# Shaping a minibinder against an EthD domain-containing protein

A histidine on one helix of the target, a bacterial EthD domain-containing protein, is the landmark of this site: the first and third helices of a 76-residue minibinder meet around it. All structures and binding effects described here are inferred by computation, not observed in experiments.

Target sequence: MSTATLAPAGQTIAVDVQPFVVEAYYKVRWGSAGEFIRLFKKNHLPILRQQMAEGRILSLKAESPFHHATEDGRWDLRVTITRRNAVVAHDDYDGAALVRRLFPDEATFRREEQHRFELLLSHWDLVITPVDLGRP

Starting binder: SDEDEAELEYDRALMEEYAEAMELVLRKYRRAKERGVTDDPDGGEEARSNSLSGYAYQFAVLLHRYLQALERVEQQ

That histidine is target His90. Elsewhere, the binder's second helix lies against target Tyr26, His44 and Phe117. Target residues are labelled as such throughout; all others belong to the binder. Each variant is built from, and compared with, the best design so far, called the reference.

## 1. E20R/L24F

The E20R/L24F mutation boosts predicted affinity for the target. In the first helix, Arg20 rests on target Val87 as glutamate did, while Phe24 keeps target Val87 and Asp91 and trades target His90 for Asp92. Glu17 also gains a hydrogen bond to the backbone of target Gln18. Neither swap can be credited alone, and both enter the reference.

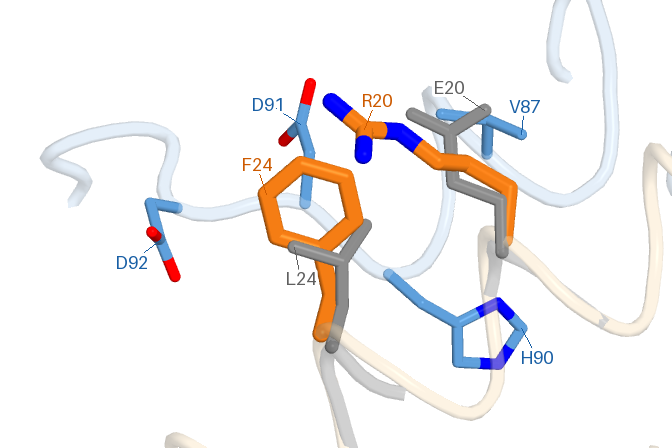
E20R/L24F near target Val87, His90, Asp91 and Asp92, with old side chains gray, new ones orange and target residues blue. Each close-up shows one of several predicted models, with close polar atoms joined by dashes; the text follows the consensus of the predictions, so the two can differ.

## 2. E7R/D42I/V61T

Should E7R/D42I/V61T be adopted, the target is expected to be held more weakly. Arg7 puts a positive charge beside target Arg135, plausibly repelling it. Thr61 loses valine's packing against target Val127, and in the loop Ile42 gives up a faint touch on target Gln114.

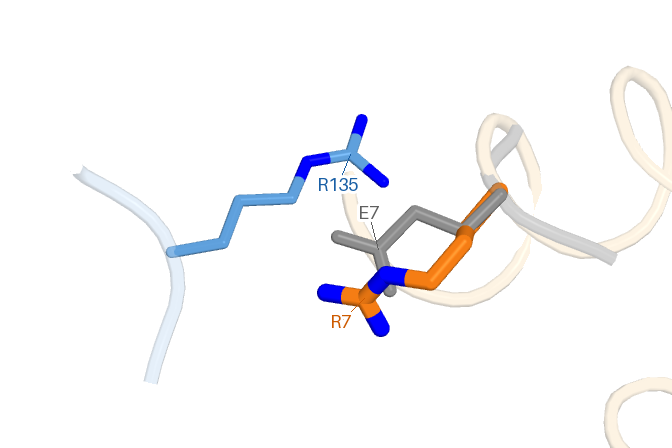
E7R beside target Arg135.

## 3. E17T/Y18R

The E17T/Y18R variant is predicted to bind far less strongly. Thr17 lacks glutamate's hydrogen bonds to the backbone of target Val17 and Gln18. Arg18 still bonds to target Gln18 but loses tyrosine's packing on target Ala86. Either loss could loosen the first helix.

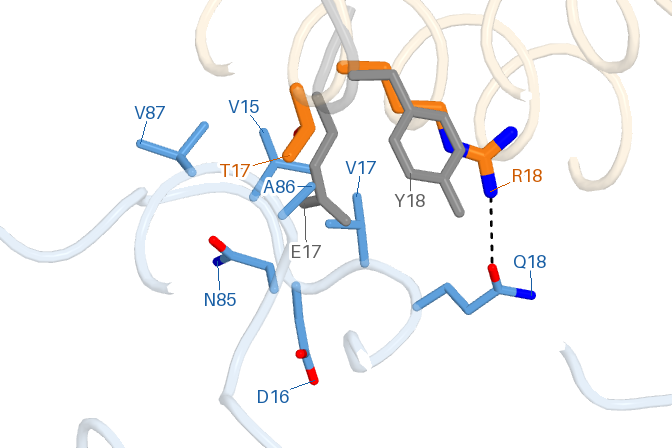
E17T/Y18R with target Val17, Gln18, Asn85 and Ala86.

## 4. R20F/E45L

If R20F/E45L is made, the binder is expected to bind the target worse. Glu45, in the second helix, hydrogen-bonds to target Tyr26 and forms a salt bridge with target Arg116. Leucine packs among the nearby aromatic rings but can supply neither polar link. Phe20, meanwhile, only grazes target Val87.

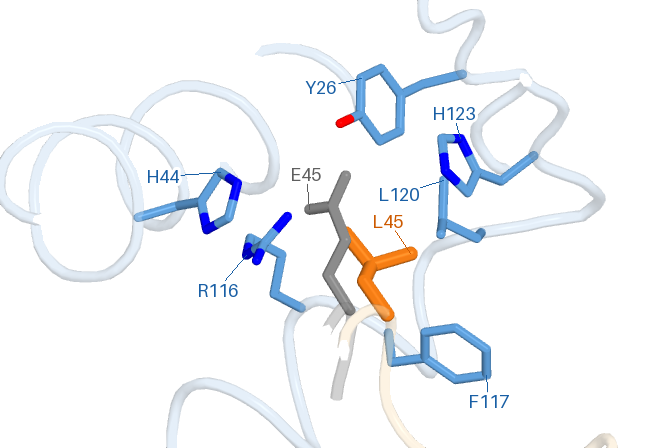
E45L among target Tyr26, His44, Arg116 and Phe117.

## 5. E17K/D42N/L62K

Due to E17K/D42N/L62K, the modelled interaction is severely undermined. No reliable bound arrangement emerges, so the cause is uncertain. Lys17 cannot accept backbone hydrogen bonds as glutamate can, and Lys62 introduces charge where leucine lay against target His90.

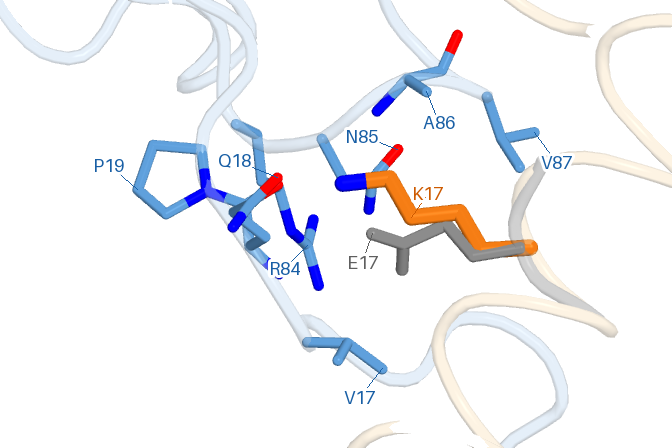
E17K laid onto the earlier pose, near target Val17, Gln18 and Asn85.

## 6. E45D/E46I

The E45D/E46I mutation compromises computed affinity. Asp45 keeps the charge but loses the links to target Tyr26 and Arg116, perhaps because it is shorter. Ile46 settles on target Phe117, while Arg48 loses its contact with that ring.

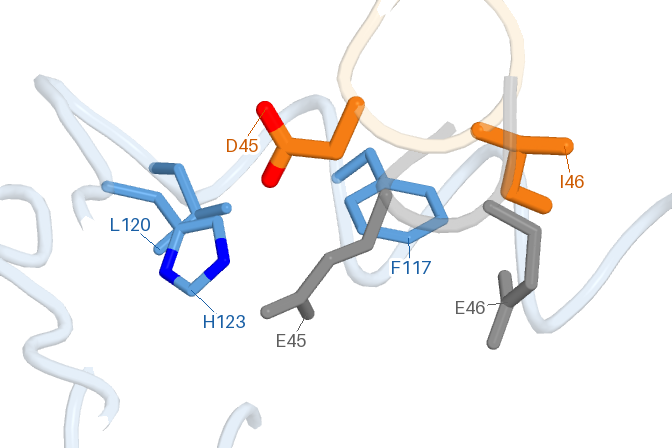
E45D/E46I near target Phe117 and His123, with the old binder laid onto the new pose.

## 7. D11E/A21L

Should D11E/A21L be adopted, the predicted hold on the target will be much weaker. The binder can no longer be placed with confidence. Asp11 had no steady partner, whereas Ala21 sat against target Ala86 and Val87, so crowding by leucine is the likelier explanation.

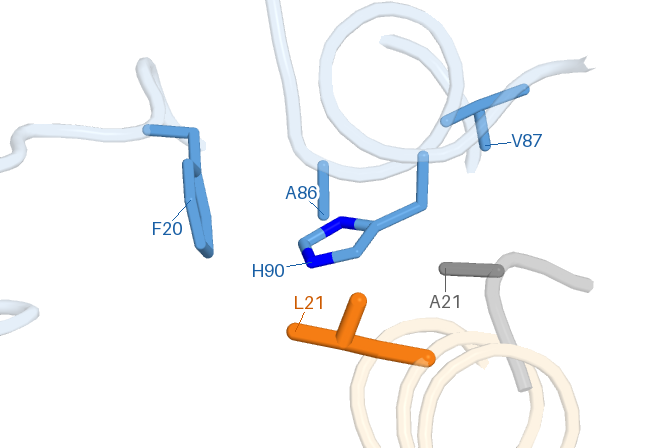
A21L with target Ala86, Val87 and His90.

## 8. L14M/E45D

The L14M/E45D variant probably binds less strongly, as modelled. The pose shifts, and Asp45 retains its bonds to target Tyr26 and Arg116 but sits near the like charge of target Glu113. Met14 merely brushes target Gln18, where leucine packed against both that residue and target Val17.

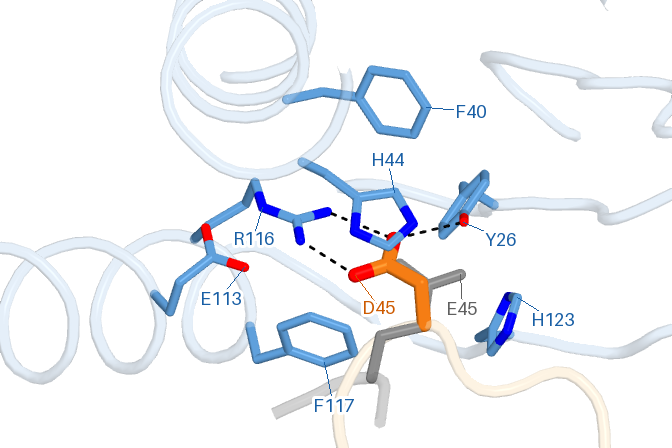
E45D among target Tyr26, Glu113, Arg116 and Phe117.

## 9. E45D/E46L

If E45D/E46L is made, binding is predicted to be worse. Asp45 hydrogen-bonds to target Tyr26 and His123 but forfeits the salt bridge to target Arg116, and Leu46 hardly reaches target Phe117. Aspartate seems unable to fit this site as comfortably as the longer glutamate.

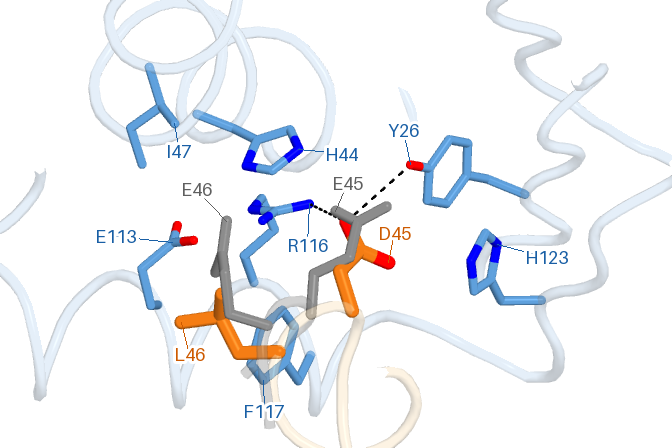
E45D/E46L with target Tyr26, Arg116, Phe117 and His123.

## 10. E17S/F24H/R65L

Due to E17S/F24H/R65L, the computed interaction is reinforced. His24 recovers packing on target His90, Ser17 and Arg20 meet target Val15, and Tyr57 bonds to the backbone of target Asp125. These gains may outweigh the hydrogen bonds that Glu17 and Arg65 had made to the target backbone. All three swaps are carried forward.

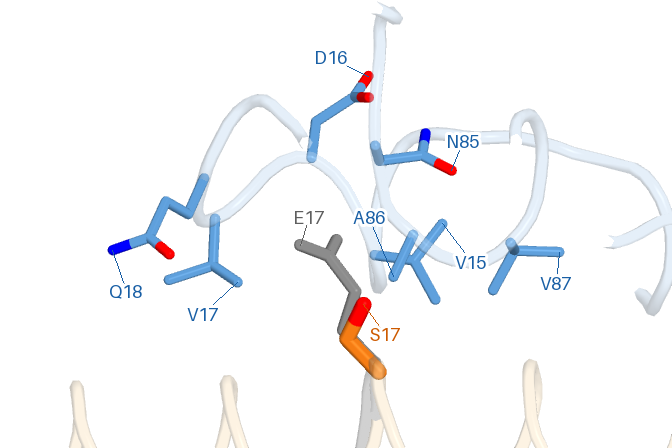
E17S near target Val15, Val17 and Gln18.

## 11. R20Y/E45L

The R20Y/E45L mutation lowers predicted affinity. Leu45 keeps only target Phe117, losing glutamate's polar links to target Tyr26, His44 and Arg116. Tyr20 retains target Val15 but leaves target Val87. Again, hydrophobic packing appears a poor substitute for the carboxylate at position 45.

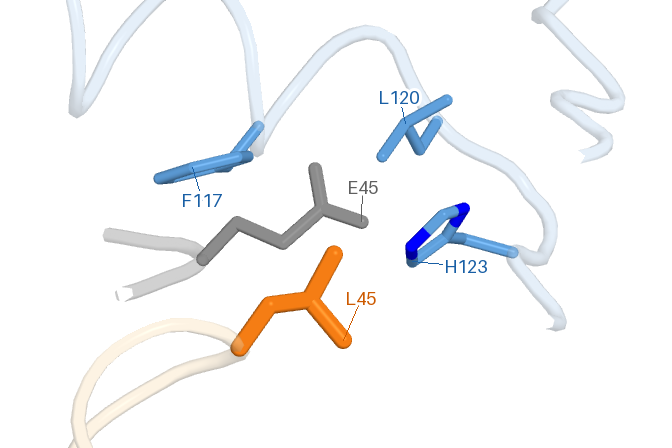
E45L near target Phe117 and His123, with the old binder laid onto the new pose.

## 12. A13E/R48Y

Should A13E/R48Y be adopted, the target is expected to be held far more weakly. Glu13 still touches target Val17, though a charge may suit that nonpolar neighbour poorly. Tyr48 loses arginine's packing on target Phe117, and the bond from Tyr57 to target Asp125 disappears.

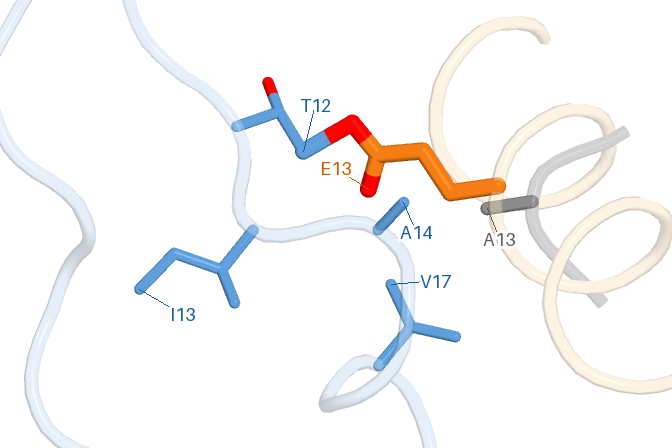
A13E with target Ala14 and Val17.

## 13. E16L/A21P

The E16L/A21P variant is computed to bind less strongly. Position 16 has no stable target contact before or after. Pro21 still fits against target Ala86 and His90, but proline may distort the helix, which would explain why Arg20 leaves target Val15 and His24 leaves target His90.

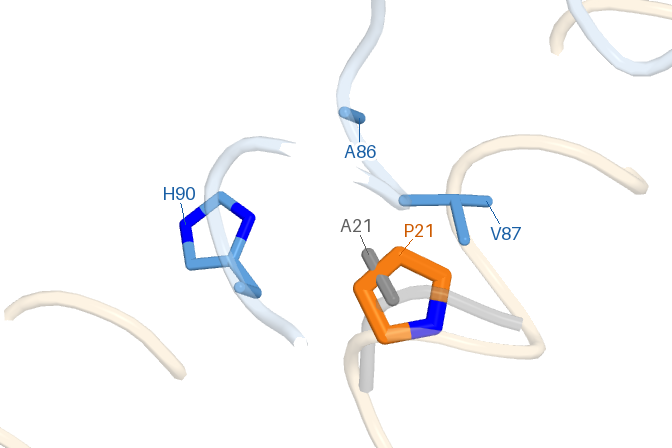
A21P beside target Ala86, Val87 and His90.

## 14. Y10P/A21E/D40N

If Y10P/A21E/D40N is made, the binder is predicted to bind far worse. With no dependable model of the complex, several causes remain possible. Pro10 removes tyrosine's hydrogen bond to target Gln18, Glu21 brings bulk and charge to alanine's snug position, and Asn40 cannot keep the salt bridge to target Arg110.

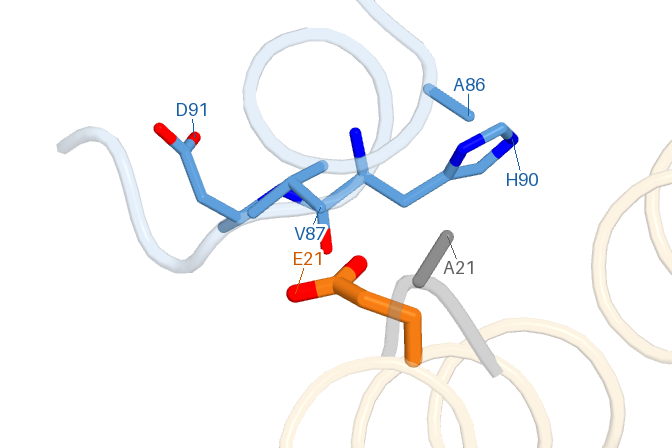
A21E with target Ala86, His90 and Asp91.

## 15. E7L/E16D/K28S

Due to E7L/E16D/K28S, the predicted interaction is undermined. Leu7 touches target Arg135 without glutamate's salt bridge, and the short Ser28 loses lysine's hydrogen bonds to the backbone of target His90 and Asp91. Asp16 stays off the interface, so the other swaps probably matter more.

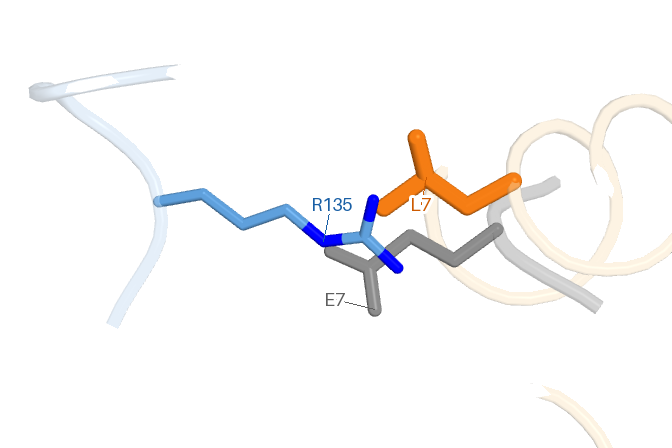
E7L beside target Arg135.

## 16. R12M/R31Y/L62F

The R12M/R31Y/L62F mutation severely compromises modelled affinity. No trustworthy placement is found. Arg12 had no lasting contact, but Tyr31 removes the charge that paired with target Asp92, and Phe62 may be too bulky for leucine's place against target His90.

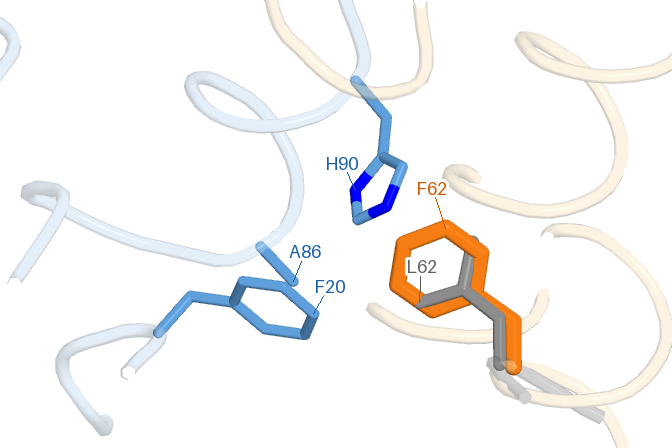
L62F laid onto the earlier pose, near target Phe20, Ala86 and His90.

## 17. Y10H/D42I

Should Y10H/D42I be adopted, the target is expected to be held more tightly. His10 preserves tyrosine's contacts with target Val17 and Gln18. Whereas Asp42 lay on target Arg110 and Gln114, Ile42 packs against target Val99, Arg100 and Phe109, and its backbone bonds to target Arg110. This largely hydrophobic patch plausibly suits isoleucine, although the same swap found no partner in variant 2, so context seems to matter. Both swaps are kept.

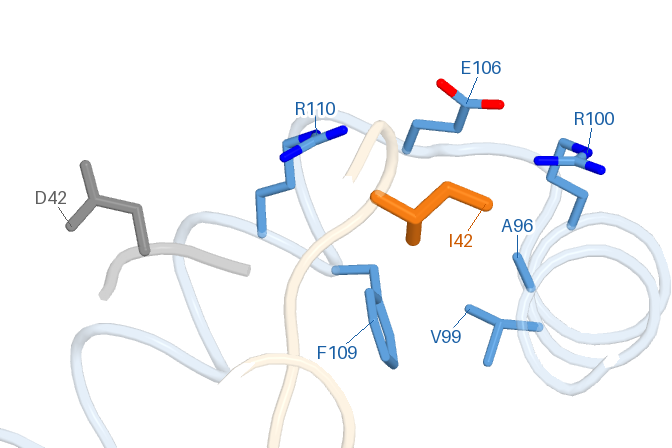
D42I among target Val99, Arg100, Phe109 and Arg110, with the old binder laid onto the new pose.

## What the target asks of a binder

Variant 17 is the best design overall. It carries Y10H/E17S/E20R/L24H/D42I/R65L relative to the start and is predicted to bind far better, with a confidently modelled interface.

Final binder: SDEDEAELEHDRALMESYARAMEHVLRKYRRAKERGVTDDPIGGEEARSNSLSGYAYQFAVLLHLYLQALERVEQQ

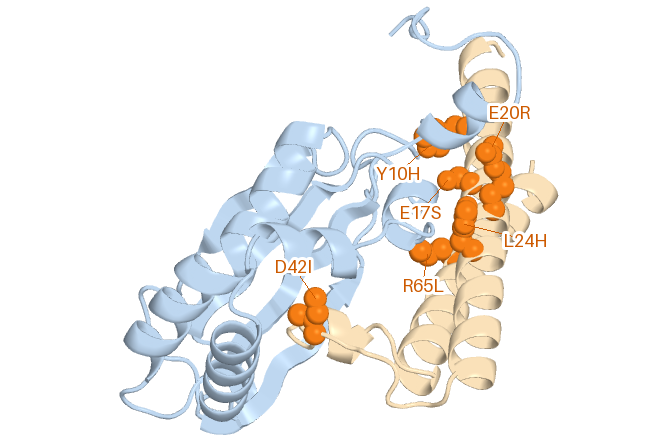
The final complex, with the target pale blue, the binder pale orange and side chains that differ from the start as orange spheres.

Because swaps always came in groups, preferences at single positions remain inferences. Around target His90, the predictions favor a small alanine at 21, histidine at 24 and leucine at 62. They also favor nonpolar packing from Ala13 and Leu14 on target Val17, Tyr18 on target Ala86, Val61 on target Val127, and Ile42 on target Val99 and Phe109.

Among charged residues, the best-supported preference is glutamate at 45, reaching target Tyr26, His44 and Arg116. The favored design also pairs Glu7 with target Arg135 and both Arg27 and Arg31 with target Asp92, while the long side chains of Lys28, Arg20 and Arg48 reach the target's backbone, Val15 and Phe117, respectively. The predictions argue against bulk or proline at 21, a shorter or nonpolar residue at 45, loss of the acid at 7, and lysine or phenylalanine at 62.